Antibody substitutions against a Pseudomonas PepSY domain protein

The target is a PepSY domain-containing protein from Pseudomonas, possibly one domain of it, with this sequence: MKLMPALFAAVALTAAAGVAHADIGPDEVIRLYKSGTVGDFEQFNKQALAAHPGFTIHDTELDKTVTGQLVYQIELKGPNRAEWNYDVDAKTGKVVRNAEDH

Its site spans helices and strands, mixing hydrophobic side chains with polar and charged ones. The binder is an antibody Fv, which starts as: VH: EVQLLESGGGLVQPGGSLRLSCAASGFTLDDYDTSWVRQAPGKGLEWVSSIRDYSGNTYYADSVKGRFTISRDNSKNTLYLQMNSLRAEDTAVYYCARFDVDFSEDGSSMDVWGQGTTVTVSS VL: QAVLTQPASLSASPGASASLTCTLRSGILIFLAQIYWYQQKPGSPPQYLLRYFFDFLKQQGSGVPSRFSGSKDASANAGILLISGLQSEDEADYYCMIWHRKRFVFGGGTKLTVL

This is the structural model for those sequences.
């Protein structure tokens, strides 16, 4: 039996402790991707899945903090309806948040 | 074998009501997101409403909010669409569909569509 | 403003390739979208073809030939359905769909003609 995702409001901005978020315009993200300023989203997704074997990606979001840091937010869903937030710095892939969502 | 079978379509006057049913077999409805999608004659596909997996949360297209209600009866494994205050622009084939929103490389959970049931709203 | 934009029609010769685009509205990021593709022939319900998020996160529908494949064009903010080795049976309407803000959203569809 496949556990179904709880995607309601999963697209909503999830604020980590001490981090404020603002939406990034799509033209800015495209420009940053073309320039190489943001890293490889596919590799970030693989990184998240490797860190959480047996989980699936449930939702993704790209936000900018008030200090200008680009954060790629990955919501993971696992067995027994476990939910995790896996956030990385979008330029480097360095993990910013890896925490179970209660 | 996974199947969805719609029923309850028909001819109705503007302002009238109809209740559509979608009987599911081969899977349990509350394990998946299930939806109603409609297609007016000669037009494209339009999402109408969805009900989420085990949570049961409901969502509606703006064009039907307040007039249509999606529900399910898990004991009968059946999805419903109650359509009130029907208008001519609601005339369409209504499909029941199961969508999988997980970003997964596994093909075990596939989209499934029913054959559709026709609703005609005409005076 | 339409969320997904598809060209209304496209023609290609048997044996050639067709590239069907699904362009996301400004404000929706192609990198974050899983693109679903459906084929519909006259008088029939839509048939699931495939979905594509990234090359490692994609799914081919059961029985769908490998000549159908999904991809993205990041510079165009668009999903792509590639049909190679076109056959007359590929003449159909093609729809893209995404999950966006708790809603499923369909493109307007592309009528593919195989001449």
């Amino acid at each position: 039996m496949k556990l179904m995702p709880a995607l309601f409001a999963a697209v909503a901005l999830t604020a980590a402790a001490g981090v404020a978020h603002a939406d990034i315009g799509p033209d800015e993200v495209i420009r940053l991707y073309k320039s190489g300023t943001v890293g490889d989203f596919e590799q970030f997704n693989k990184q998240a899945l490797a860190a959480h074997p047996g989980f699936t990606i449930h939702d993704t979001e790209l936000d900018k903090t008030v200090t200008g840091q680009l954060v790629y937010q990955i919501e993971l869903k696992g067995p027994n309806r476990a939910e995790w937030n896996y956030d990385v710095d979008a330029k480097t892939g360095k993990v910013v948040r890896n925490a179970e969502d209660h | 074998e996974v199947q969805l079978l719609e029923s309850g379509g028909g001819l109705v006057q503007p302002g009238g009501s109809l209740r559509l049913s979608c009987a599911a077999s081969g899977f349990t409805l509350d394990d998946y997101d299930t939806s109603w999608v409609r297609q007016a004659p000669g037009k494209g596909l339009e999402w109408v409403s969805s009900i989420r997996d085990y949570s049961g949360n409901t969502y509606y297209a703006d064009s039907v909010k307040g007039r249509f209600t999606i529900s399910r009866d898990n004991s009968k494994n059946t999805l419903y669409l109650q359509m009130n205050s029907l208008r001519a622009e609601d005339t369409a084939v209504y499909y029941c569909a199961r969508f999988d929103v997980d970003f997964s490389e596994d093909g075990s959970s596939m989209d499934v569509w029913g054959q559709g049931t026709t609703v005609t709203v005409s005076s | 403003q339409a969320v997904l934009t598809q060209p209304a029609s496209l023609s290609a010769s048997p044996g050639a390739s067709a590239s069907l685009t699904c362009t996301l509205r400004s404000g929706i990021l192609i990198f974050l979208a899983q693109i679903y593709w459906y084929q519909q022939k006259p008088g029939s319900p839509p048939q699931y073809l495939l979905r594509y998020f990234f090359d490692f996160l994609k799914q081919q529908g059961s029985g769908v030939p490998s000549r159908f494949s999904g991809s993205k064009d990041a510079s165009a903010n668009a999903g792509i359905l590639l049909i190679s080795g076109l056959q007359s049976e590929d003449e159909a309407d093609y729809y893209c769909m995404i999950w966006h803000r708790k809603r499923f959203v369909f493109g307007g569809g592309t009528k593919l003609t195989v001449l």

Residues are numbered sequentially along each chain, without an antibody numbering scheme. All structures here are modeled and every verdict on binding is a prediction drawn from them, with nothing measured. Each step makes substitutions in the best design so far, called the incumbent, and is compared with it.

Step 1. Q: What does heavy R52F do in CDR-H2?
A: Predicted affinity falls. The arginine has no steady contact with the target in the starting design, and the variant cannot be placed reliably, so contacts do not explain the loss.

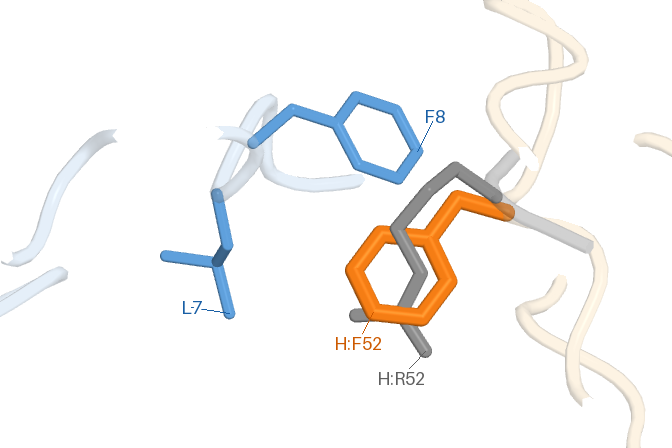
Heavy R52F, laid onto the earlier pose, with the old side chain gray, the new one orange and target L7 and F8 blue. In every panel, a dashed line is a polar contact in that particular model; some don't hold up in repeat predictions, and the text doesn't count them.

Step 2. Q: How does a larger aromatic ring in CDR-L2, light F53W, fare?
A: It is expected to hurt. The phenylalanine rests against target T60, on a strand, while the tryptophan variant has no dependable modeled position. The double ring may be too bulky for this spot.

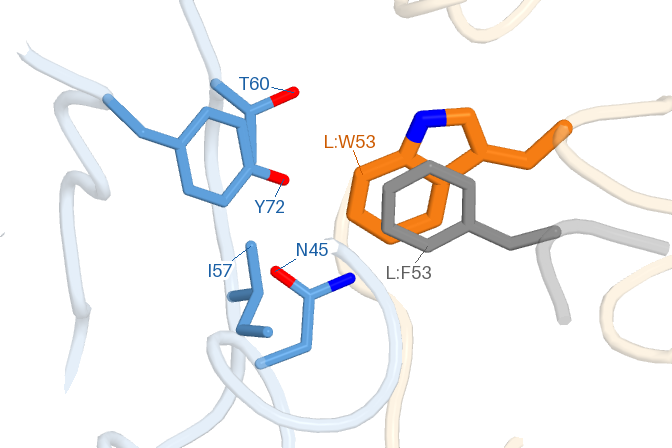
Light F53W beside target N45, I57, T60 and Y72.

Step 3. Q: What about a smaller, more polar ring there, light F53H?
A: Predicted affinity decreases, and the binding arrangement is again uncertain. With both replacements behind it, phenylalanine seems to offer the size and hydrophobicity that suit the surface around target T60.

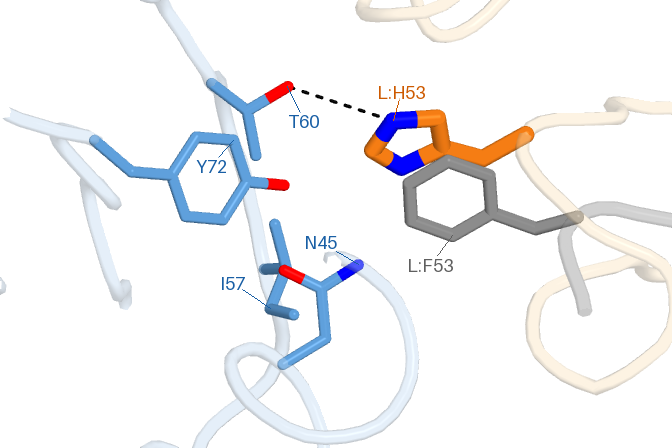
Light F53H beside target N45, I57, T60 and Y72.

Step 4. Q: What follows from pairing heavy D53N in CDR-H2 with light F54P in CDR-L2?
A: Predicted affinity falls sharply. In the incumbent, heavy D53 has no stable partner and light F54 lies against target E42; the variant's contacts cannot be read with confidence. Proline removes the ring and restricts the backbone, a plausible cost, but this step cannot apportion the loss.

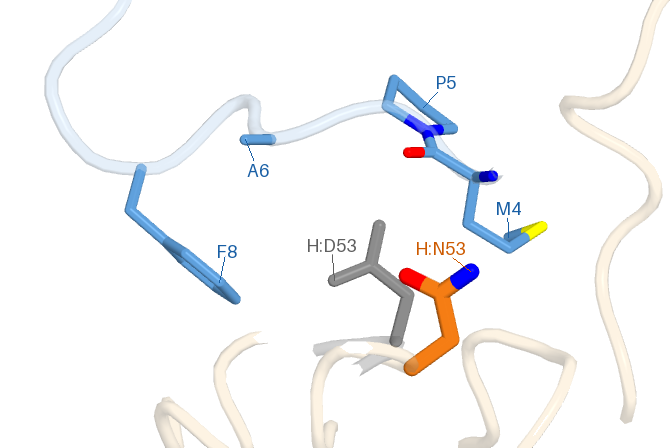
Heavy D53N, overlaid on the earlier pose, with target M4, P5, A6 and F8.

Step 5. Q: How do heavy D100T in CDR-H3 and light F31G in CDR-L1 fare together?
A: The pair is predicted to be damaging. Heavy D100 makes no consistent contact, whereas light F31 sits against target V29 and F41. No trustworthy complex emerges for the variant. Glycine may leave that hydrophobic patch bare, although either substitution could contribute.

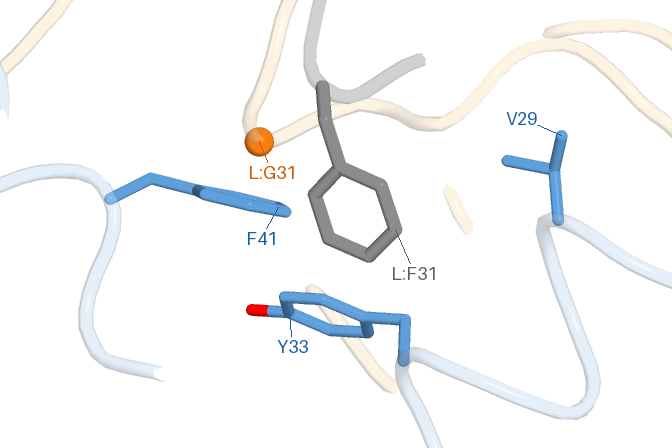
Light F31G with target V29, Y33 and F41.

Step 6. Q: What happens with light F31L alone?
A: Predicted affinity rises, and this variant becomes the incumbent. Leucine keeps the contact with target F41 and gives up the one with V29. Meanwhile light W99 in CDR-L3 comes to lie against target H58 and hydrogen bonds to its backbone. A smaller hydrophobic side chain may let the light chain settle better while still covering target F41.

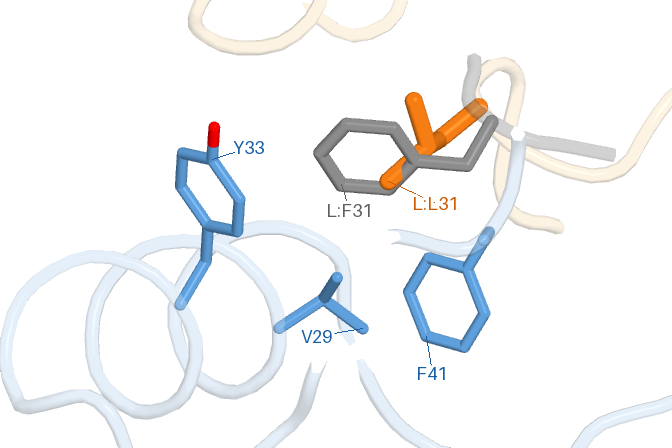
Light F31L with target V29, Y33 and F41.

Step 7. Q: What does the same exchange do in CDR-L2, as light F54L?
A: Predicted affinity decreases greatly. The incumbent's ring lies against target F41 and E42 on a helix, and the leucine variant finds no convincing placement. A broad, flat side chain may cover this surface in a way that a branched one cannot.

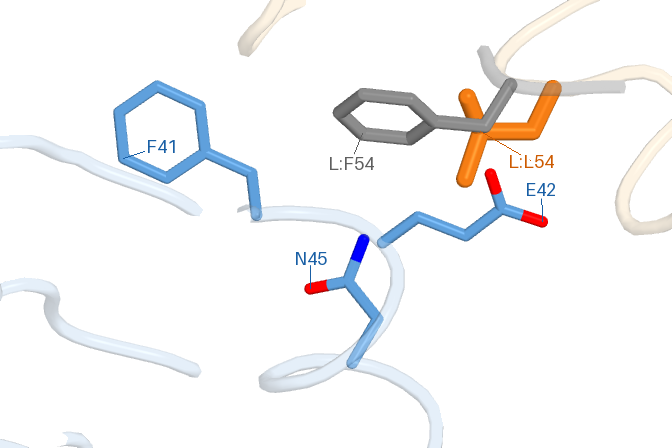
Light F54L near target F41, E42 and N45.

Step 8. Q: What comes of heavy F103M in CDR-H3 together with light W99F?
A: The pair is predicted to be tolerated, with about the same affinity, and the incumbent stays. Methionine retains the backbone-to-backbone hydrogen bond with target I57, which needs no particular side chain, and also leans on that residue. Light F99 loses the tryptophan's contacts with target H58. Elsewhere, heavy D102 gains a hydrogen bond to target T56 and light S26 meets target P26, while light F54 leaves target F41. Gains and losses may cancel.

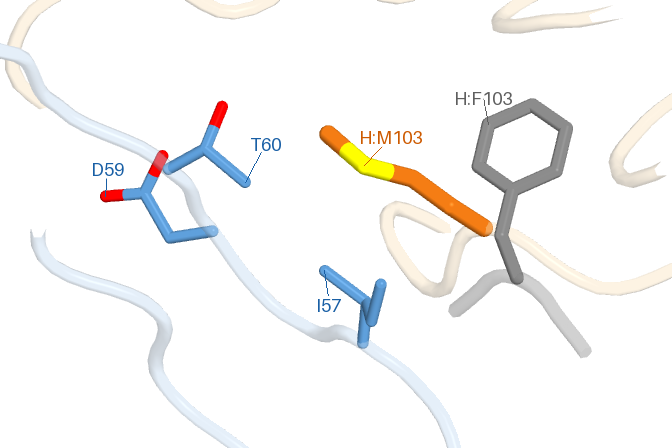
Heavy F103M with target I57, D59 and T60.

Step 9. Q: What is the effect of heavy D102T in CDR-H3?
A: It is expected to hurt. The aspartate touches target T56 and hydrogen bonds to H58; threonine instead rests on target K77, and the antibody shifts. Light F53 gains contact with target I57, but the hydrogen bonds from heavy F103 to target I57 and light W99 to target H58 disappear, as does the salt bridge from light K102 to target E75. The aspartate probably helps align the antibody along this strand.

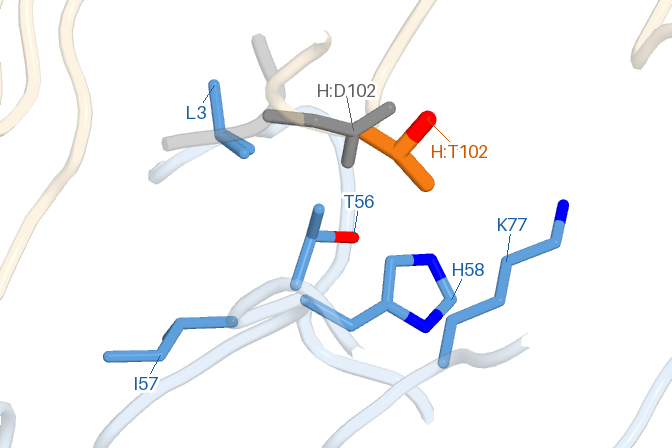
Heavy D102T among target T56, I57, H58 and K77.

Step 10. Q: How does heavy Y54D in CDR-H2 compare?
A: Predicted affinity falls steeply. The tyrosine lies along target R81 and hydrogen bonds both to its backbone and to target E83. The variant's placement is unresolved. Although aspartate might pair with arginine, it lacks the ring's reach and surface and could be repelled by target E83.

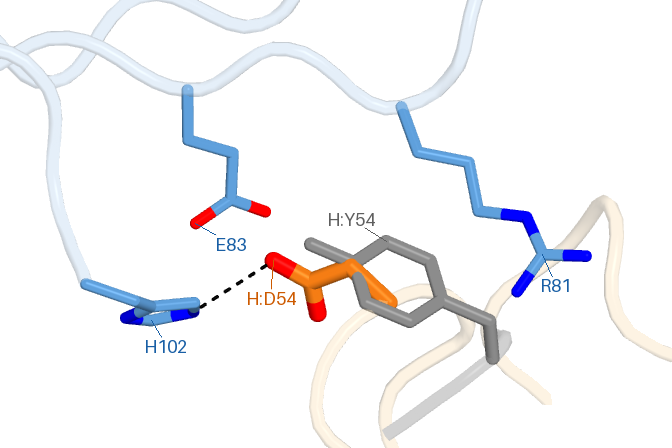
Heavy Y54D with target R81, E83 and H102.

Step 11. Q: What does light F56L do in CDR-L2?
A: It is predicted to be very damaging. The phenylalanine spans target E42, N45 and K46 along a helix, and the leucine model is too uncertain to show contacts. Even polar and charged side chains offer carbon surface, which a wide ring may cover better than leucine does.

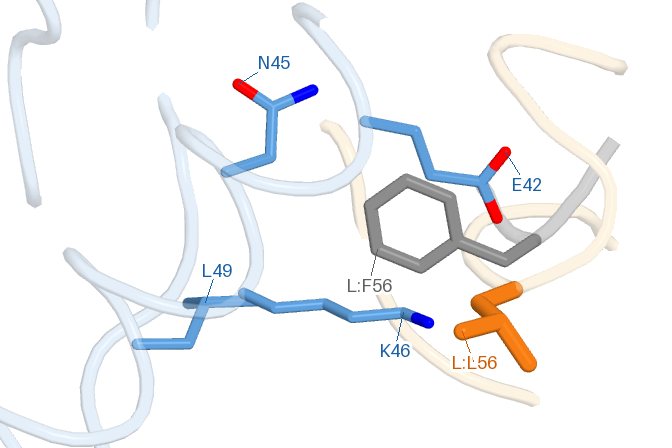
Light F56L alongside target E42, N45, K46 and L49.

Step 12. Q: What happens when heavy D53R reverses a charge in CDR-H2?
A: Predicted affinity decreases. In this incumbent the aspartate forms a salt bridge with target K77. Arginine touches and hydrogen bonds to target H58 and pairs with target E83, but also brings its positive charge up against that lysine. Heavy D102 gains packing against target H58, while light W99 loses its hydrogen bond there. Trading attraction for repulsion may outweigh the new contacts.

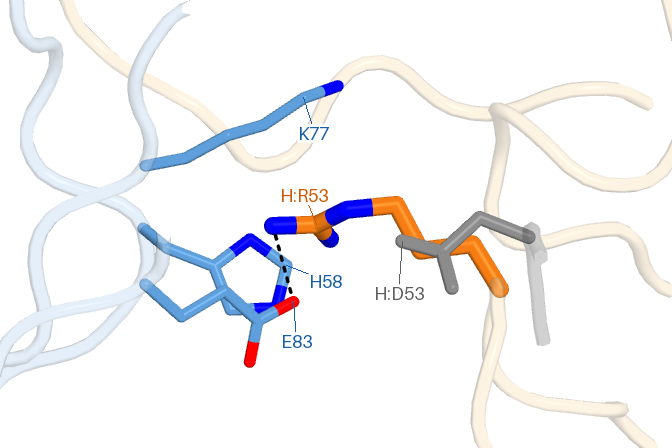
Heavy D53R with target H58, K77 and E83.

Step 13. Q: How does heavy D53S fare alongside light D55K in CDR-L2?
A: Together they are expected to hurt badly, and the variant has no clear binding position. Serine cannot reproduce the salt bridge to target K77. Light D55 only grazes target E42, so a lysine there has no assured partner despite its opposite charge. The separate effects remain unknown.

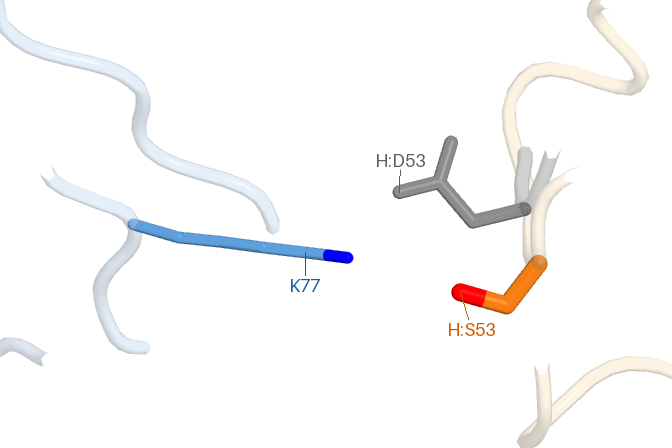
Heavy D53S, superimposed on the earlier pose, near target K77.

Step 14. Q: What results from heavy D33Y in CDR-H1 with light L29F in CDR-L1?
A: Predicted affinity increases, and both are carried forward in a new incumbent. Heavy D33 scarcely reaches target H58, whereas tyrosine lies against it and forms a hydrogen bond. Light L29 contacts target P26 and V29; phenylalanine covers target V29, I30, Y33 and F41. Heavy V101 also meets target H58, and light framework residue N77 meets target I30, though light W99 loses its packing against target H58. Both rings appear to fill available space, but neither can be credited alone.

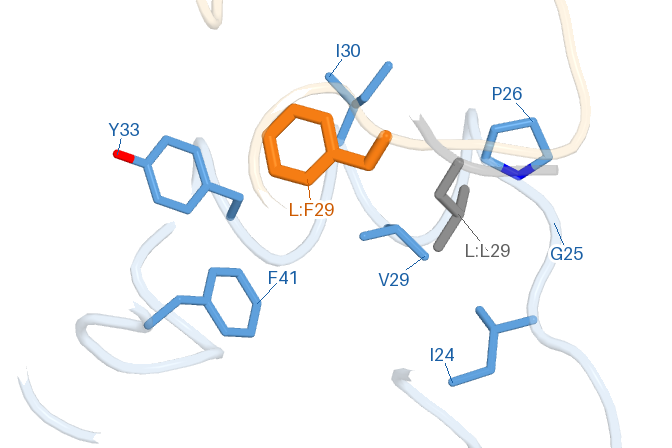
Light L29F among target P26, V29, I30, Y33 and F41.

Step 15. Q: What does a large ring do nearby, as light L31W?
A: Predicted affinity falls a long way. Leucine nestles against target Y33 and F41, and the tryptophan variant cannot be positioned with confidence. Crowding is a reasonable inference, consistent with leucine's earlier advantage over phenylalanine.

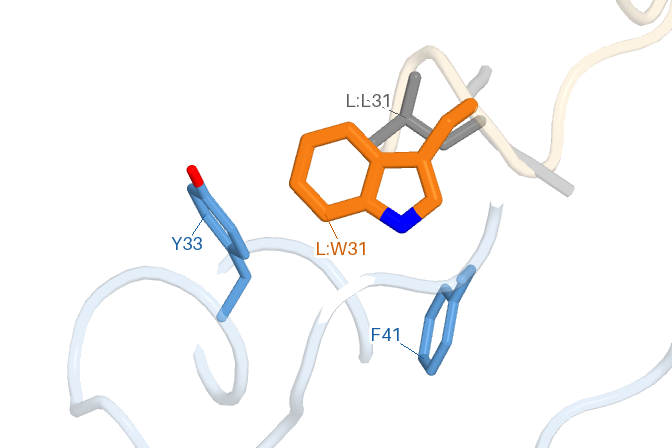
Light L31W beside target Y33 and F41.

Step 16. Q: What follows from heavy D102S combined with light L57N in CDR-L2?
A: The combination is predicted to be strongly damaging. Serine keeps contact with target T56 but loses the aspartate's hydrogen bond to H58 and salt bridge to K77. Light L57 only brushes target L49 and I57, and asparagine brushes just the former. Packing also lapses between heavy Y33 and target H58, and between light L31 and target F41. Step 9 suggests that the missing carboxylate matters, though the light substitution may add to the cost.

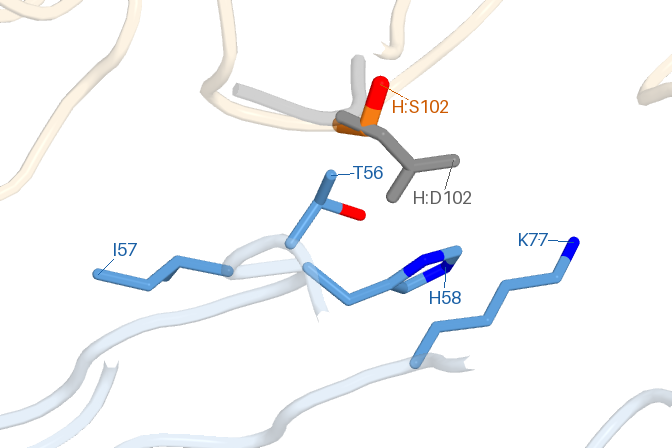
Heavy D102S with target T56, I57, H58 and K77.

Step 17. Q: How does light W99Y in CDR-L3 compare?
A: It is predicted to be advantageous and joins the incumbent. Tryptophan hydrogen bonds to the backbone of target H58. Tyrosine instead rests against target D59, while light Q34 in CDR-L1 takes up a bond to the target H58 backbone. The slimmer, polar-tipped ring may allow both interactions; phenylalanine, in the different setting of step 8, holds no steady contact.

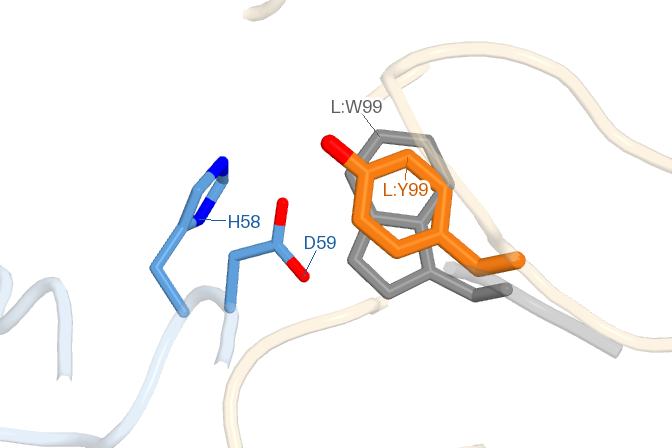
Light W99Y near target H58 and D59.

Step 18. Q: What does a flexible side chain do in CDR-L2, as light F56M?
A: Predicted affinity decreases, so the incumbent stands. Methionine still reaches target E42 and K46 but misses N45, and a new contact between heavy Y54 and target E83 does not make up the difference. Taken with the leucine result, this suggests a preference for a ring along this helix.

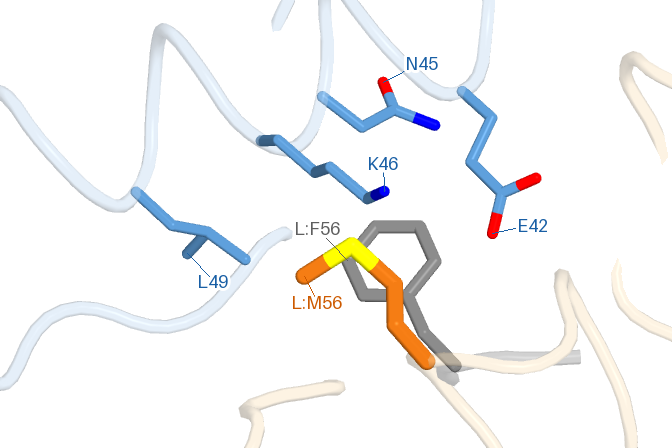
Light F56M alongside target E42, N45, K46 and L49.

The best design overall comes from step 17 and carries heavy D33Y with light L29F, F31L and W99Y. Its predicted affinity is far above that of the start, and its modeled interface is moderately confident. Its sequence is: VH: EVQLLESGGGLVQPGGSLRLSCAASGFTLDDYYTSWVRQAPGKGLEWVSSIRDYSGNTYYADSVKGRFTISRDNSKNTLYLQMNSLRAEDTAVYYCARFDVDFSEDGSSMDVWGQGTTVTVSS VL: QAVLTQPASLSASPGASASLTCTLRSGIFILLAQIYWYQQKPGSPPQYLLRYFFDFLKQQGSGVPSRFSGSKDASANAGILLISGLQSEDEADYYCMIYHRKRFVFGGGTKLTVL

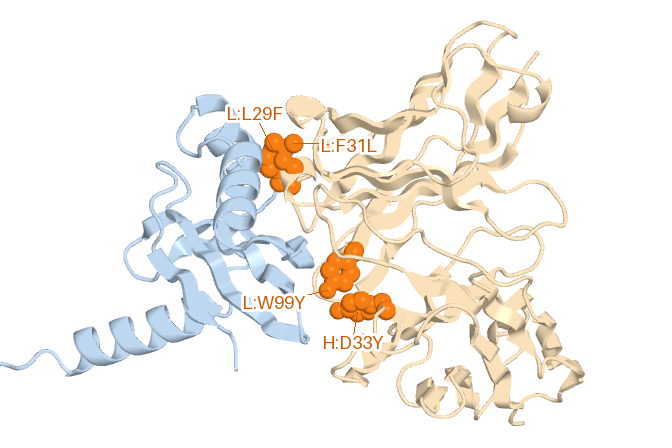
The whole final complex, with the target pale blue, the binder pale orange and side chains that differ from the start as orange spheres.

On the target's helices, the predictions favor hydrophobic side chains of well-matched shape. Light F29 covers target V29, I30, Y33 and F41, with a medium-sized leucine beside it at light position 31 and light L32 against target F41 and Y72. CDR-L2 does best with phenylalanines: light F54 on target F41 and E42, light F56 across target E42, N45 and K46, and light F53 on target T60 in the neighboring strand.

Along the strands, they favor hydrogen bonds and complementary charges flanked by tyrosines. Heavy Y33, heavy Y54 and light Y99 lie against target H58, R81 and D59, respectively, while light Q34 and the backbone of heavy F103 bond to the target's backbone. Heavy D53 and D102 pair with target K77, and heavy D30 and D31 with target R81. Heavy R52 answers target E75 and E83, as light R101 does target E61.

The predictions argue against a positive charge beside target K77, losing the carboxylate of heavy D102, and exchanging heavy Y54 for an acid. They also disfavor aliphatic replacements for light F54 or F56, a larger or more polar ring at light position 53, and extra bulk at light position 31.